Substitutions in a helical minibinder against a phage metallopeptidase domain

The target was a phage protein containing a metallopeptidase domain. Its site ran from an acidic patch at Asp103 and Asp104, past Phe105 and Tyr74, across a proline-rich loop spanning Leu24 to Pro29, to a helix bearing Glu115 and Tyr119.

Target sequence: MSRKNKLPPDTIGRFEALGIKWFLTQPYPYMVCCIDPQDDEQLAKMDQALDKWRDVGKPCQTGRATAYFTDDAYVAIVQIKRCKHWRAVIAHEITHIKNFIADDFGITWDKTNDEPEAYLVGALFTQIERAYEGLGYGKKS

The starting binder, 64 residues long, met this surface with an N-terminal loop and two helices.

Starting binder sequence: GMKKNKSKRKLEIMLDHSIKHLEELIEMYEDAPDDKQRQKQIIDVIIVVIQIIIEILQRLKEKL

Backbone model:
Amino acid sequence: MSRKNKLPPDTIGRFEALGIKWFLTQPYPYMVCCIDPQDDEQLAKMDQALDKWRDVGKPCQTGRATAYFTDDAYVAIVQIKRCKHWRAVIAHEITHIKNFIADDFGITWDKTNDEPEAYLVGALFTQIERAYEGLGYGKKS
Amino acid sequence: GMKKNKSKRKLEIMLDHSIKHLEELIEMYEDAPDDKQRQKQIIDVIIVVIQIIIEILQRLKEKL
């Protein structure tokens, strides 16, 4: 049975060779790659780096986060369309990424010990927002 | 614990990142000497990072 969410070996090296940006989040190390699903050039680079990364489900209206794995990392690929409330979409997708991380690290989120969860959510928002700002989101031209 | 660590390379990447992050957290702790509530919050995160480092090292030892 083929594994649907597996990425090619040396995904990090492939990303670096093609100039695809990524980061490791914290405190639970998870590779995150943020893309504009309406940017054909960016999508072409992703297709060149990865096999069958698009085959997971149908695109949602404004955002999607999908979990993968590789020999290099646990990986989340985030896709957020340009829209007025793109920061709210980040917050929505963080819920999915947080739960991907919980599954891979064996975590049960606990309101009586929630500082690591709060730190993770803050780090994810800051890093994802910075990634999308680097793609020009939030800028008026 | 962590699920399904299949690769020594993945473990080494995670270890390097976690050590650098621990160093950053220690700096944040030292940079907040007058904010004891913030220091307690940072310690909670440090504890998690140390637990992650321990698990990574245990898995690396198994692969040697």

All structures and binding effects described here came from computation, not measurement. Each mutant was made from, and compared with, the best design so far, called the incumbent.

1. By the model's reckoning, Ser7Thr made a weaker binder than the incumbent. Ser7, in the binder's N-terminal loop, had only grazed target Asp71, and the mutant could not be placed reliably. Such a marginal contact did not explain the decline.

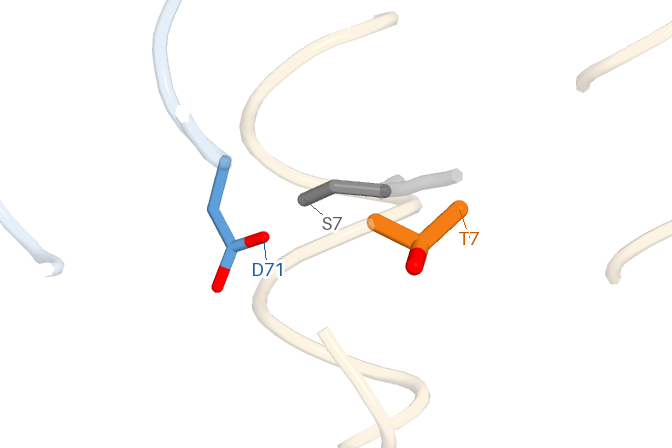
Ser7Thr near target Asp71, laid onto the earlier pose, with the old side chain gray, the new one orange and target residues blue. Dashes in these pictures mark polar contacts in a single prediction; the discussion ignores those that don't recur across predictions.

2. Lys3Phe probably left the binder holding the target about as tightly. The loop lysine had formed a salt bridge with target Asp103 and backbone hydrogen bonds with Tyr74 and Asp104. Phenylalanine instead lay against target Phe105, while binder Gly1 lost its backbone bond to Gly106. Aromatic packing may have offset the polar losses, but the lysine stayed.

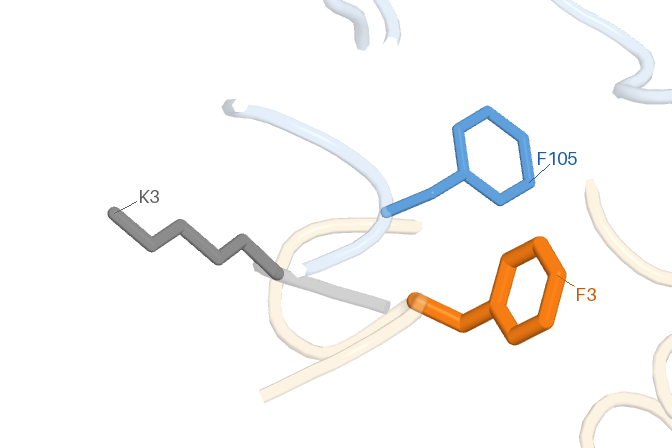
Lys3Phe beside target Phe105, with the old binder laid onto the new pose.

3. Asp44Arg, in the second helix, was expected to lower affinity. The aspartate had rested against target Glu115, so a positive charge might have seemed a natural partner. However, the mutant had no trustworthy pose, leaving the cause unclear.

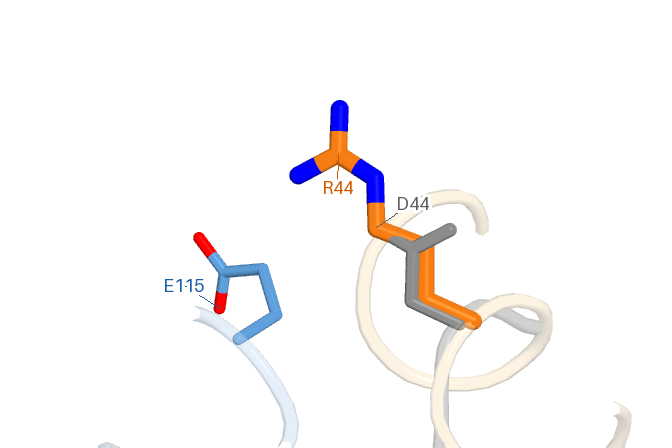
Asp44Arg near target Glu115, laid onto the earlier pose.

4. From what the model said, Met2Ile likely enhanced binding, and this mutant became the incumbent. Both side chains leaned on target Phe105. Nearby, binder Lys6 gained a salt bridge to target Asp104, while Lys3 lost its backbone bond to Tyr74. The stiffer, branched isoleucine may have settled the loop differently against the acidic patch.

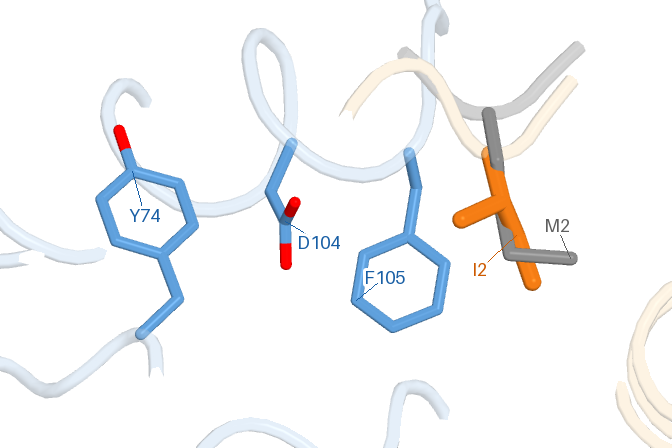
Met2Ile with target Tyr74, Asp104 and Phe105.

5. His21Asn, in the first helix, gave a stronger binder in the model and was carried forward. In the incumbent, histidine had pressed against target Gln26, Pro27 and Tyr119. Asparagine kept the Gln26 contact and hydrogen-bonded to Tyr119, and binder Val45 now reached target Glu115. A compact amide apparently suited this partly polar spot better than a ring.

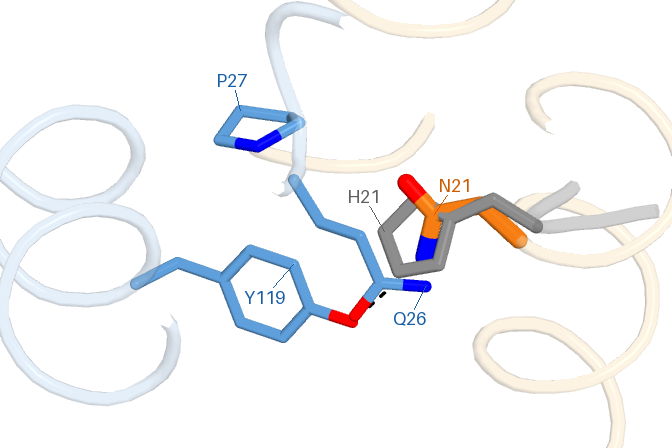
His21Asn with target Gln26, Pro27 and Tyr119.

6. Lys3Glu probably loosened the binder's hold. Lysine had lain against target Asp104 and shared a backbone hydrogen bond with it, whereas glutamate found no lasting partner. Binder Ile2 also left Phe105, and the Lys6 salt bridge disappeared. Repulsion from the target's aspartates plausibly displaced the loop.

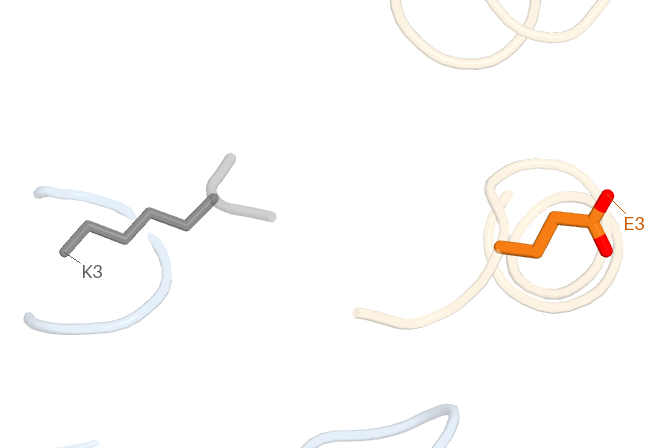
Lys3Glu, with the old binder laid onto the new pose and no target residue near enough to draw.

7. Lys3His+Asp44Tyr was expected to lower affinity sharply. Histidine made no persistent contact, and both Lys3's and Lys6's links to target Asp104 were gone. Tyrosine lay against target Glu115, which the aspartate had only skimmed, and binder Lys10 picked up Asp72. Losing the loop's attachment may have outweighed these additions, but neither substitution could be blamed alone.

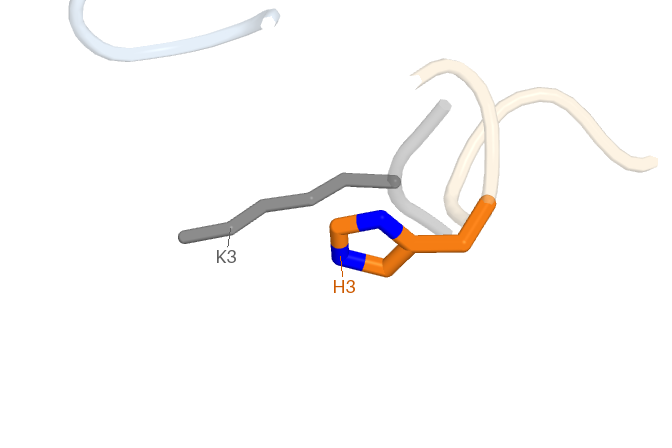
Lys3His, with the old binder laid onto the new pose and no target residue within drawing range.

8. According to the model, Met14Leu+Ser18Gln likely diminished binding greatly. Both positions, in the first helix, faced target Pro29, which methionine had contacted and serine had just brushed. The mutant's placement was uncertain. Branching at 14 or added bulk at 18 could have spoiled the fit, but their effects were not separable.

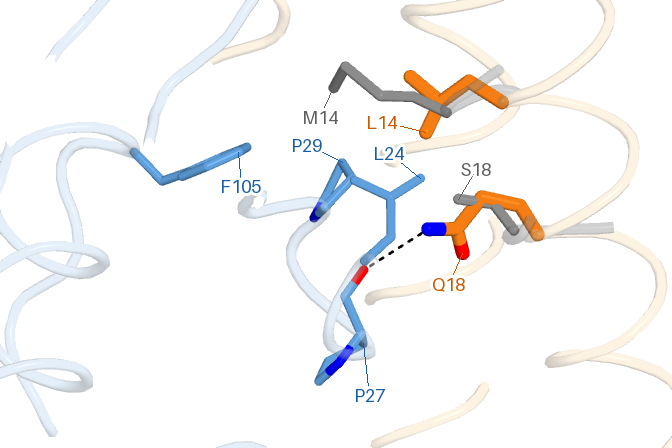
Met14Leu+Ser18Gln with target Leu24, Pro27, Pro29 and Phe105.

9. By the model's estimate, Asn21Gln made a weaker binder than the incumbent. Glutamine still touched target Gln26, but hydrogen-bonded to it instead of to Tyr119, and binder Lys3 gained a contact with Tyr74. The extra methylene seemed to carry the amide away from its better partner, suggesting that reach mattered as well as chemistry.

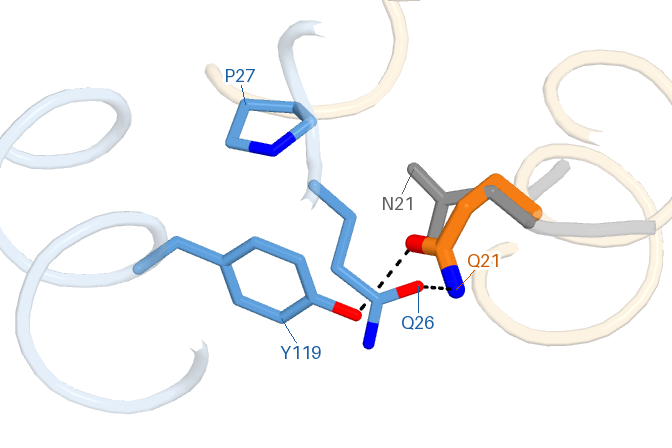
Asn21Gln with target Gln26, Pro27 and Tyr119.

10. Lys3Pro+Ser18Asn probably left the binder attached far less tightly. Proline, which has no backbone NH to donate, kept none of lysine's contacts with target Asp104. Asparagine bonded to the backbone of target Phe105, where serine had merely been near Pro29. The binder adopted a different pose, so this bond was no simple addition, and neither substitution was isolated.

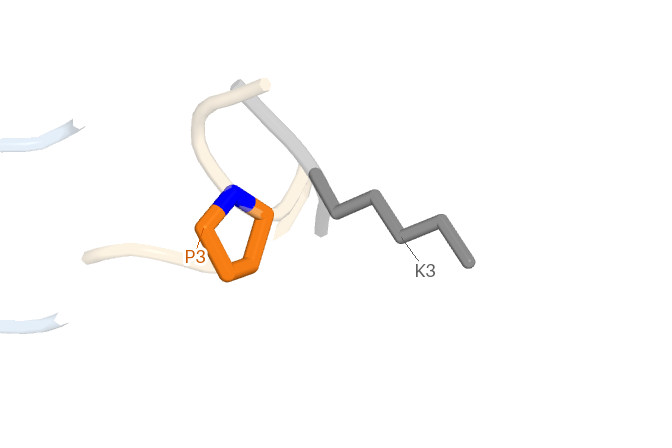
Lys3Pro, with the old binder laid onto the new pose and no target residue close enough to show.

11. Lys3Arg was expected to leave affinity essentially intact. Arginine preserved the backbone bond to target Asp104 and rested on Gly106 instead of Asp104. Either long, basic side chain seemed acceptable beside the acidic patch, and lysine was retained.

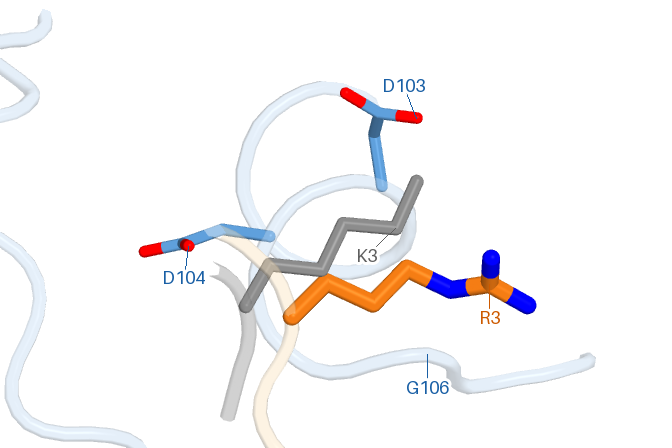
Lys3Arg with target Asp103, Asp104 and Gly106.

12. From the model's output, Gly1Val likely had little effect on binding. The binder's first residue kept its backbone hydrogen bond to target Phe105 and added another to Gly106. These were main-chain interactions, which may explain why the side chain mattered little. Glycine stayed.

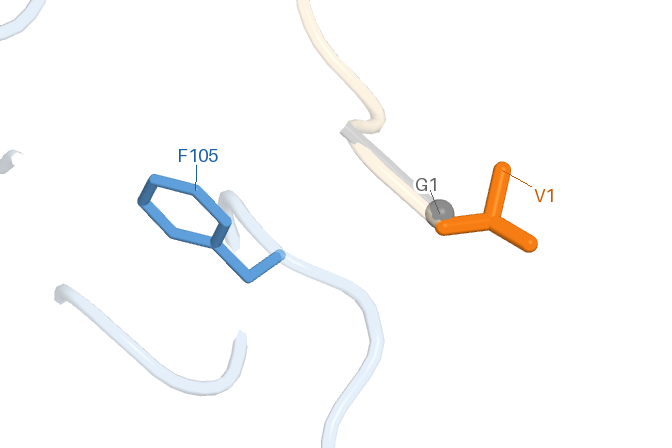
Gly1Val beside target Phe105.

13. Lys4Glu+Lys10Met was, by the model's reckoning, a far stronger binder and became the incumbent. In the loop, Lys4 had touched target Tyr74, while glutamate held no stable contact. In the first helix, Lys10 had rested on target Ala73, but methionine nestled among Ile12, Trp22, Met31, Asp72 and Ala73. Binder Ile13 also reached Trp22 and Ser7 formed a backbone bond with Asp72, though His17 left Pro29. Seating a flexible, uncharged side chain in this largely hydrophobic pocket was the likeliest explanation, although neither substitution was tested alone.

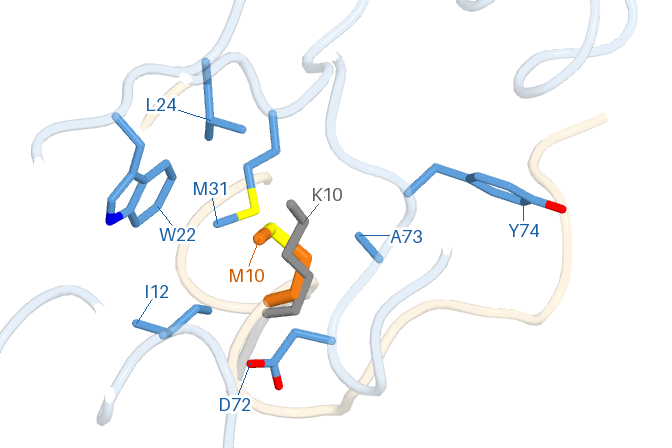
Lys10Met with target Ile12, Trp22, Leu24, Met31, Asp72, Ala73 and Tyr74.

14. Asp44Asn probably left the binder holding on just as tightly, and was not kept. Aspartate had made only glancing contact with target Asn113, Glu115 and Pro116, whereas asparagine hydrogen-bonded to Asn113. Neither that bond nor removing the charge brought a predicted gain, perhaps because water competes well for such peripheral groups.

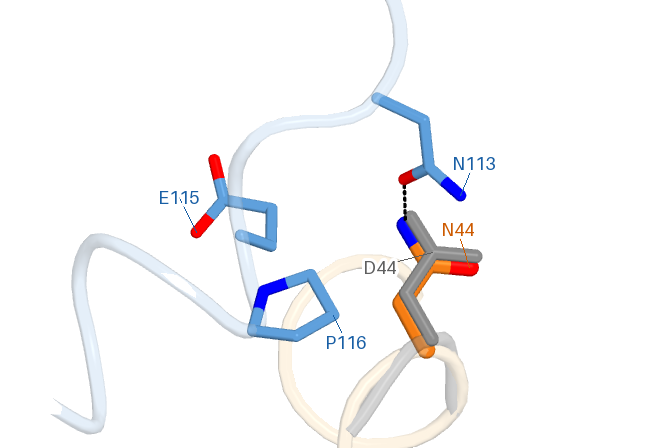
Asp44Asn with target Asn113, Glu115 and Pro116.

15. Asn5Lys was expected to leave affinity about where it was. The loop asparagine had sat against target Phe69 and Tyr74, while lysine only brushed Asp72 and Ala73. Those aromatic contacts therefore looked dispensable, though the incumbent kept its asparagine.

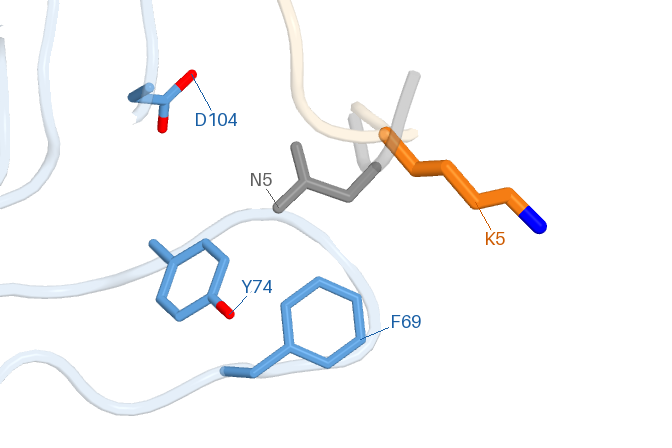
Asn5Lys with target Phe69, Tyr74 and Asp104.

16. From what the model said, Asn5Leu+Met14Phe likely weakened binding severely. Leucine traded target Phe69 and Tyr74 for Ala73, and phenylalanine added Leu24 to the existing Pro29 contact. Meanwhile, binder Gly1 lost its bond to Phe105, and Lys3 and Lys6 lost theirs to Asp104. Either substitution, or both together, may have pulled the loop off its anchorage.

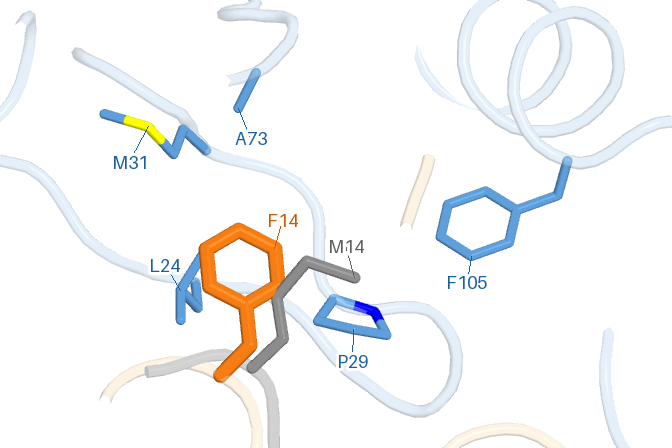
Met14Phe with target Leu24, Pro29, Met31, Ala73 and Phe105.

The best design was mutant 13, carrying Met2Ile+Lys4Glu+Lys10Met+His21Asn. Its interface was confidently modelled, and it was predicted to bind far better than the starting design.

Final binder sequence: GIKENKSKRMLEIMLDHSIKNLEELIEMYEDAPDDKQRQKQIIDVIIVVIQIIIEILQRLKEKL

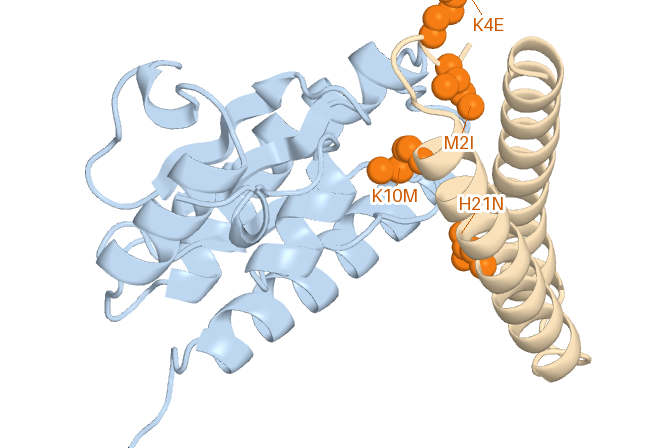
The final complex, with the target pale blue, the binder pale orange and side chains that differ from the start as orange spheres.

For this target, the predictions favored a hydrophobic center with well-placed polar contacts around it. In the binder's first helix, that meant methionine at 10 in the pocket around target Trp22 and Met31, supported by Ile13, methionine at 14 on Pro29, and a short amide at 21 reaching Tyr119. In the second helix, Val45, Val48, Val49 and Ile52 covered the target's Pro27 to Pro29 stretch, though they were never varied. In the loop, the predictions favored isoleucine at 2 against target Phe105, with Lys3 and Lys6 engaging Asp104. Position 3 also tolerated arginine and, in the starting design, phenylalanine, while 1, 5 and 44 accepted valine, lysine and asparagine respectively.

The predictions argued against an acid at binder position 3, threonine at 7, the longer amide at 21 and arginine at 44. Replacing Met14 or enlarging Ser18 also looked risky, though that evidence came only from double mutants. New contacts did not by themselves improve predicted binding, least of all when the loop lost its hold on target Asp104.